Engineer: The target is a polyketide cyclase from Actinomycetes: MDWSHYRFVSTWDLPAPPAVVYAHLERVEHYPRWWPQVREVTSADESSETARIRSLLPYTLVVTLRARRRDAPGGVLEVSLTGDLDGWARWTVEPDGAGSRATYEQEVVVRRGLMRVLAVPGRPVFRANHALMMRAGRRGLAARLEAV

The starting binder is an antibody Fv, numbered sequentially along each chain: VH: QVQLQQSDAELVKPGASVKISCKASGYNFTKFYIHWAKQKPEQGLEWIGYIQPRNGNTKYNEKFKGKATLTADKSSSTAYMQLNSLTSEDSAVYFCKRGLGEHWGQGTTLTVSS VL: DIQMTQSPASLSVSVGETVTITCRASENIGNLLAWYQQKQGKSPQLLVYAAYALADGVPSRFSGSGSGTQYSLKINSLQSEDFGSYYCQHLFTPPGTFGGGTRLEIK

The two are predicted to dock like this:
Amino acid sequence: MDWSHYRFVSTWDLPAPPAVVYAHLERVEHYPRWWPQVREVTSADESSETARIRSLLPYTLVVTLRARRRDAPGGVLEVSLTGDLDGWARWTVEPDGAGSRATYEQEVVVRRGLMRVLAVPGRPVFRANHALMMRAGRRGLAARLEAV
Amino acid sequence: QVQLQQSDAELVKPGASVKISCKASGYNFTKFYIHWAKQKPEQGLEWIGYIQPRNGNTKYNEKFKGKATLTADKSSSTAYMQLNSLTSEDSAVYFCKRGLGEHWGQGTTLTVSS
Amino acid sequence: DIQMTQSPASLSVSVGETVTITCRASENIGNLLAWYQQKQGKSPQLLVYAAYALADGVPSRFSGSGSGTQYSLKINSLQSEDFGSYYCQHLFTPPGTFGGGTRLEIK
């Protein structure tokens, strides 16, 4: 029905205990160090950051993140998203043997001007771009966790 | 039961080299980094470097580049640290540890006697 | 390199007292900090990782806290087996430097 609405769910298997994984995911300003598509993260105000994300297409998504829930013992980190994407994202980190399972959930509406640029076939391209971004993020974080 | 068993104490002359071993058992050796640390008598701990046994990748504290060489043998589940051009400043207890330090070797005392 | 400043360097206390040891990092380490206990002549043992998570088998009288650049290890109702040396280490980025240590002695 609403072509600008997207819901994503991804699961990452990671080689570190939940508390270690959570500590890395909470440090959003360090995402550019391990997540190739996250090009830059800068402070927007005292409680929010603006991320610049390089898509598969030749332009940058600009999204402002604001923490809504920080529950380190429970493994839950949730942010609101505004800008080129409006909605929310959530990490849930659970034990999985000697490592962790991190579940990423995101529900967003894509800004109307951006939808015209993403045009035909907008949804399949946007979903493919998201899938590639998530695969690269999993590899980057796993490599960083192994290094420490 | 996870165990890191280090080689016995060494007494060596200045200028020599020594190779300290750290044999892992009770877990999948390739799944965790092995770190090495130095502790001189009545002093703190100093990080030397790590090795990733899966692929042999290493990282060194700049202070120990050229002094220490880290290797691992997957077939024997053993990590090694070679120390070269030994001086009295290298006299210490050397530890290996797994990852976060949930398991440590018992330590290897190196004495460099001039 | 990230410097870890640990205090106090030594502390004389009695059984039953509450002890707090601190570590300051020269930059934000994002709770990627471990605490170790070392008895004389023995290897270190992990007490706390990720600033607050207790390692398996560690008594609940131990707790870790802190964020950013400031971290603490607290020992409630000190027991005779708790005497020894304590070290922090950051696990944020290589090199994972150690604090200078805290020697905990019986008064």

Where do they meet?

Analyst: The heavy chain covers the target's C-terminal end, E146 to V148, and reaches P17 and V20. The light chain lies along target P17 to H30 and touches A72. Every structure and binding outcome here is predicted, and none is measured. Each candidate is compared with the reference, the best design so far.

Engineer: Take heavy-chain R54K with light-chain Y49M. R54 forms a salt bridge with target E146, and Y49 rests on target P17 and V20.

Analyst: The pair is expected to enhance affinity and becomes the reference. K54 has no lasting contact, M49 keeps both partners, and light-chain L91 gains target V148. Flexible methionine may suit that nonpolar patch, though neither substitution is isolated.

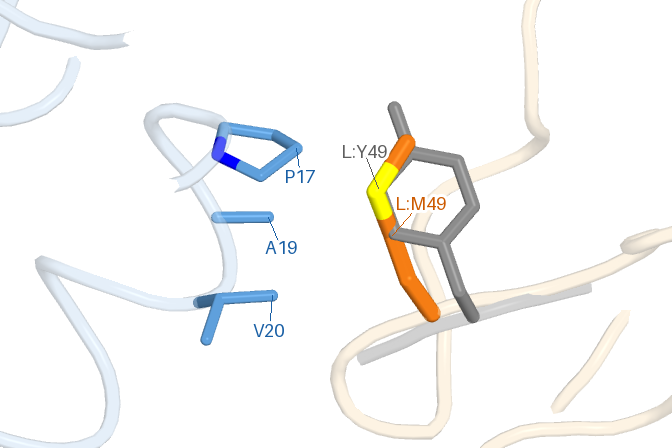
Light-chain Y49M beside target P17, A19 and V20, with the old side chain gray, the new one orange and target residues blue. Here and below, any dashes link polar atoms that lie close in one sampled model; the discussion ignores those that don't recur across predictions.

Engineer: What about heavy-chain L100Y with light-chain G30K? L100 lies against target P17 and V20, while G30 grazes target A23 and R27.

Analyst: The calculation strongly disfavors them and finds no reliable binding mode. Tyrosine might crowd the leucine's space, or lysine might repel R27.

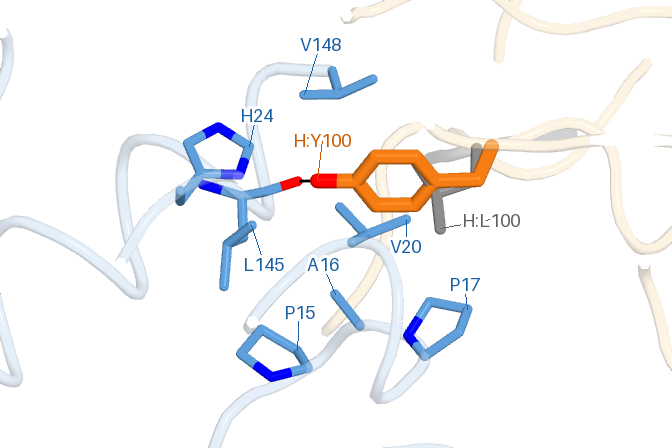
Heavy-chain L100Y among target residues including P17, V20 and V148.

Engineer: And light-chain L91Y, where the leucine contacts target V148?

Analyst: That is computed to be highly unfavorable, leaving the placement uncertain. Tyrosine may push a hydroxyl into nonpolar surroundings with no hydrogen-bond partner.

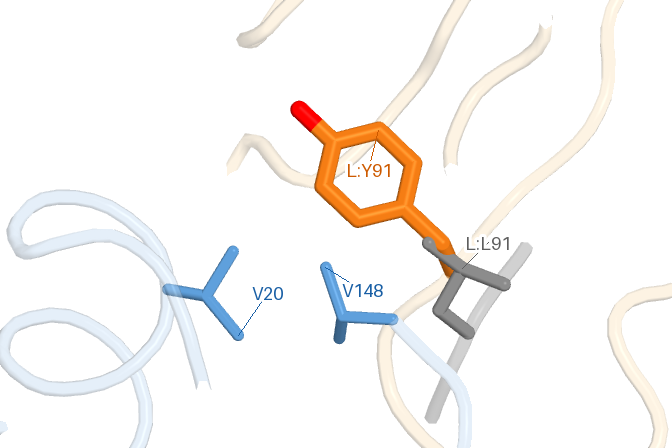
Light-chain L91Y with target V20 and V148.

Engineer: Light-chain Y52 only brushes target A19 and A72. How does Y52F fare?

Analyst: It is expected to reduce affinity, and no dependable complex emerges. Only the hydroxyl is removed, so that group probably matters despite the light contact.

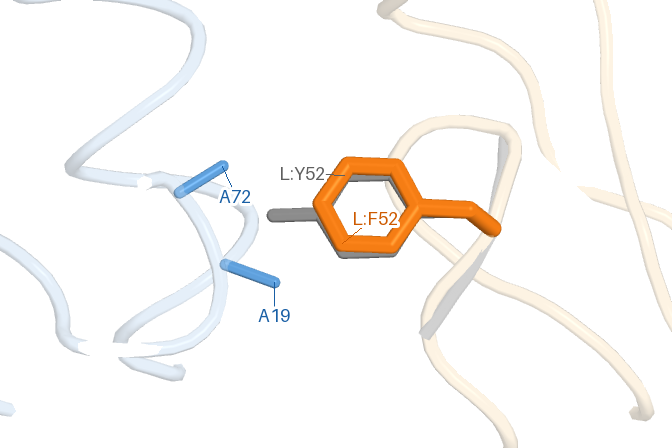
Light-chain Y52F with target A19 and A72.

Engineer: Light-chain A50 sits against target A19 and V20. What does A50M do?

Analyst: Predicted affinity falls sharply, with no clear docking arrangement. Alanine likely lets this loop approach the target helix more closely than a long side chain allows.

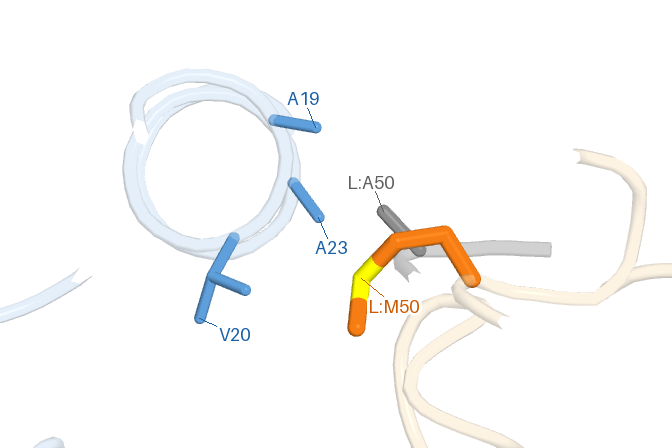
Light-chain A50M with target A19, V20 and A23.

Engineer: Consider light-chain N28L and A53Q. N28 hydrogen-bonds to target R27, and A53 skims target A19.

Analyst: Together they are heavily disfavored by the calculation, and the Fv cannot be placed reliably. Leucine's side chain cannot hydrogen-bond, and glutamine adds bulk near the helix. Either could be responsible.

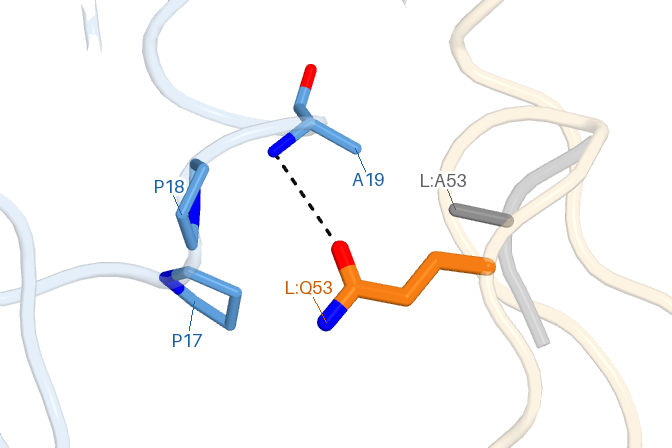
Light-chain A53Q with target P17, P18 and A19.

Engineer: Heavy-chain Y33 leans on target E146 and A147. What happens with Y33N?

Analyst: Affinity is expected to stay about the same, so the reference keeps tyrosine. N33 contacts E146 and hydrogen-bonds to its backbone, perhaps offsetting the lost ring. Light-chain Y52 also gains a hydrogen bond to the backbone of target A72, suggesting a role for its hydroxyl.

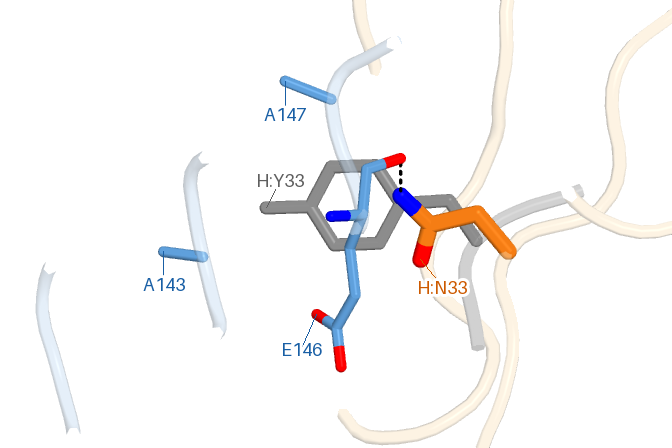
Heavy-chain Y33N with target A143, E146 and A147.

Engineer: And Y33M, replacing that same heavy-chain tyrosine against target E146 and A147?

Analyst: This candidate is computed to be very unfavorable, and its binding geometry is unresolved. Methionine offers neither a flat ring nor a good hydrogen-bonding group, which may explain the contrast.

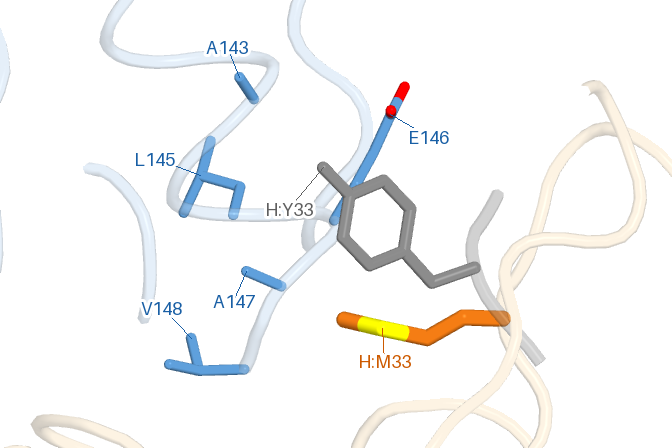
Heavy-chain Y33M with target L145 through V148.

Engineer: How about light-chain Y52N with T93S? Y52 lightly touches target A19 and A72, and T93 just reaches target V148.

Analyst: A large reduction in affinity is expected, with no trustworthy pose. Asparagine is polar but may be too short to stand in for tyrosine. Losing threonine's methyl could also contribute.

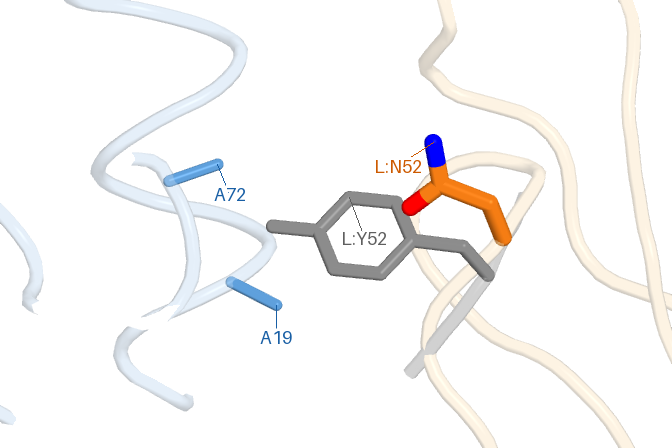
Light-chain Y52N with target A19 and A72.

Engineer: Heavy-chain G99, in CDR-H3, makes no persistent target contact. What comes of G99P?

Analyst: The calculation favors it, and it joins the reference. P99 rests on target E146, heavy-chain Y33 gains a hydrogen bond to E146 involving backbone, and heavy-chain H35 meets target A147. Heavy-chain L100 moves from target P17 and V20 to A16, while light-chain M49 loses P17. Proline probably stiffens the loop in a shape that fits the target's tail.

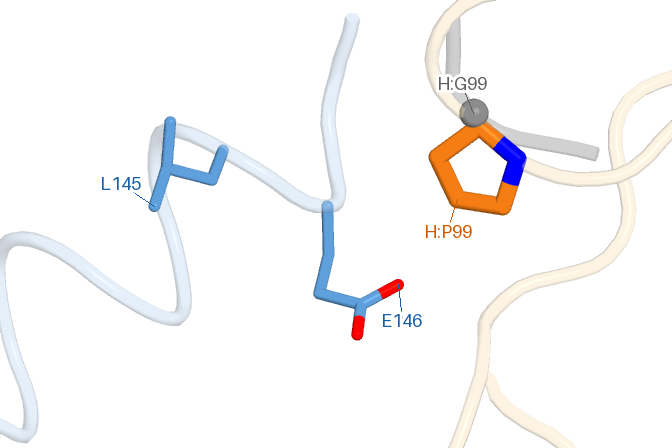
Heavy-chain G99P with target L145 and E146.

Engineer: Light-chain L91 now makes only glancing contact with target V20, H24 and V148. What about L91F?

Analyst: It is computed to be roughly neutral and is not kept. F91 settles against V20 and V148. Heavy-chain L100 returns from target A16 to P17 and V20, and light-chain M49 regains P17. A ring evidently can fit, which points to the hydroxyl as tyrosine's problem, although the reference has changed in between.

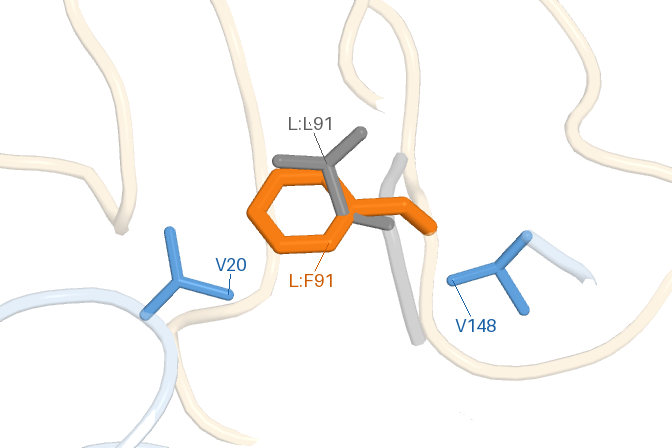
Light-chain L91F with target V20 and V148.

Engineer: Take heavy-chain K31R and E102L. K31 is in faint contact with target E146, and E102 has no regular partner.

Analyst: These are expected to enhance affinity, and both carry forward. R31 still only grazes E146, but L102 covers target P17. Heavy-chain L100 regains target V20 and light-chain M49 regains P17, while light-chain N28 loses a hydrogen bond to target R27. Replacing a charge with leucine beside proline plausibly helps, but arginine's share cannot be separated.

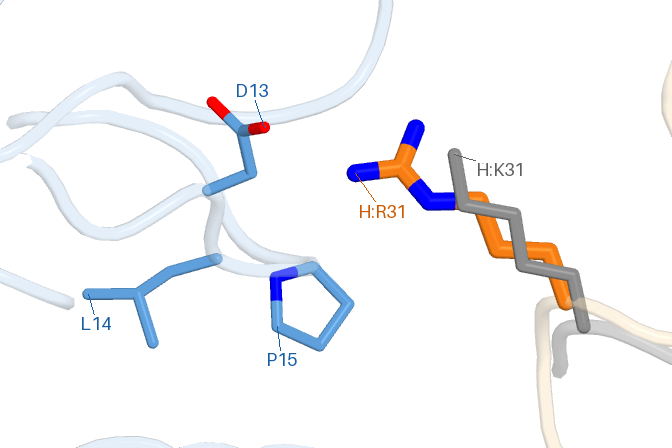
Heavy-chain K31R with target D13, L14 and P15.

Engineer: Light-chain P95, in CDR-L3, has no sustained contact with the target. What does P95E do?

Analyst: It is strongly favored by the calculation and enters the reference. E95 makes no steady contact either. Instead, heavy-chain R31 now lies against target P15 and E146 and forms a salt bridge with E146. Heavy-chain Y33 and H35 each give up a hydrogen bond to E146, and H35 loses its packing against target A147. Removing proline may let the Fv reseat, but the contacts do not establish why the gain is so large.

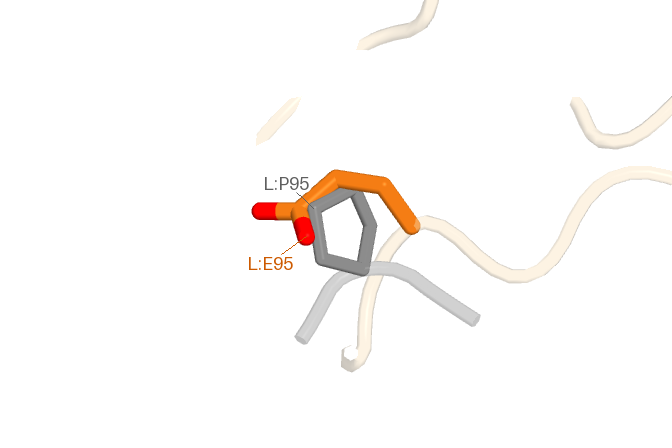
Light-chain P95E, with no target residue near enough to be drawn.

Engineer: And heavy-chain Y33Q with P99L? Y33 contacts target A147 and still pairs backbone to backbone with target E146. P99 lies along target E146, A147 and V148.

Analyst: The combination is computed to be unfavorable, so the reference stands. Q33 keeps tyrosine's contacts, but L99 misses E146. Heavy-chain K54 gains a salt bridge to E146, R98 a hydrogen bond to V148's backbone, and L100 contact with target P17. However, heavy-chain H35 and L100 lose hydrogen bonds to the backbone of A147 and V148 respectively, and L100 leaves target A16. Losing proline's rigidity may loosen the fit, though glutamine could share the blame.

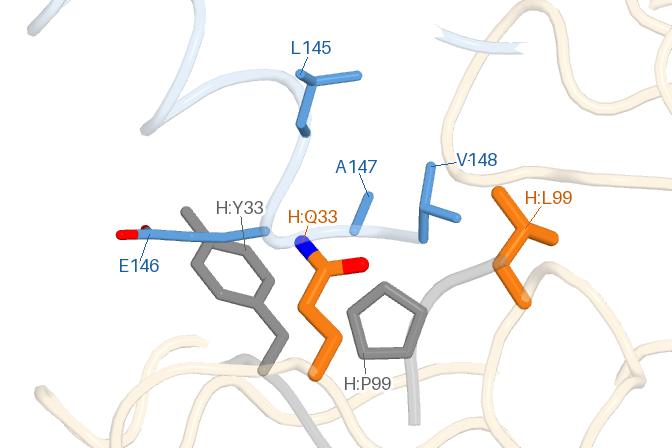
Heavy-chain P99L and Y33Q with target L145 through V148.

Engineer: Which design comes out best overall?

Analyst: The one with heavy-chain K31R, R54K, G99P and E102L and light-chain Y49M and P95E, which is expected to bind far better than the start: VH: QVQLQQSDAELVKPGASVKISCKASGYNFTRFYIHWAKQKPEQGLEWIGYIQPKNGNTKYNEKFKGKATLTADKSSSTAYMQLNSLTSEDSAVYFCKRPLGLHWGQGTTLTVSS VL: DIQMTQSPASLSVSVGETVTITCRASENIGNLLAWYQQKQGKSPQLLVMAAYALADGVPSRFSGSGSGTQYSLKINSLQSEDFGSYYCQHLFTPEGTFGGGTRLEIK

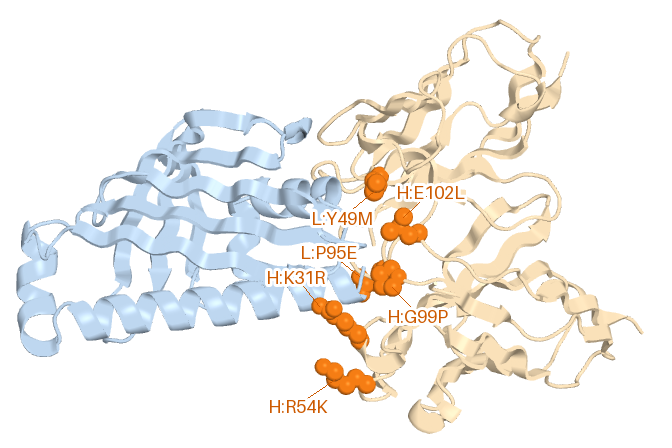
The whole final complex, with the target pale blue, the binder pale orange and side chains that differ from the start as orange spheres.

Engineer: So what does this target want from a binder?

Analyst: The predictions favor a close fit around the target's E146 to V148 tail. Heavy-chain Y33, H35 and L100 hydrogen-bond to its backbone, rigid P99 lies along it, and positively charged R31 pairs with E146. Asparagine is tolerated at heavy-chain 33.

For the target's nonpolar stretch from A16 to V20, they favor aliphatic side chains: heavy-chain L100 and L102, light-chain M49, and a small alanine at light-chain 50. Light-chain Y52 supplies a ring and hydroxyl near target A72, while light-chain L32 covers target A23 and H24, and F92 covers H30. Glutamate is preferred to proline at light-chain 95, apparently indirectly.

The substitutions the calculation disfavors on their own are methionine at heavy-chain 33 or light-chain 50, tyrosine at light-chain 91, and phenylalanine at light-chain 52. Those disfavored only in pairs, including heavy-chain L100Y and P99L and light-chain N28L, call for caution, but their individual effects remain unknown.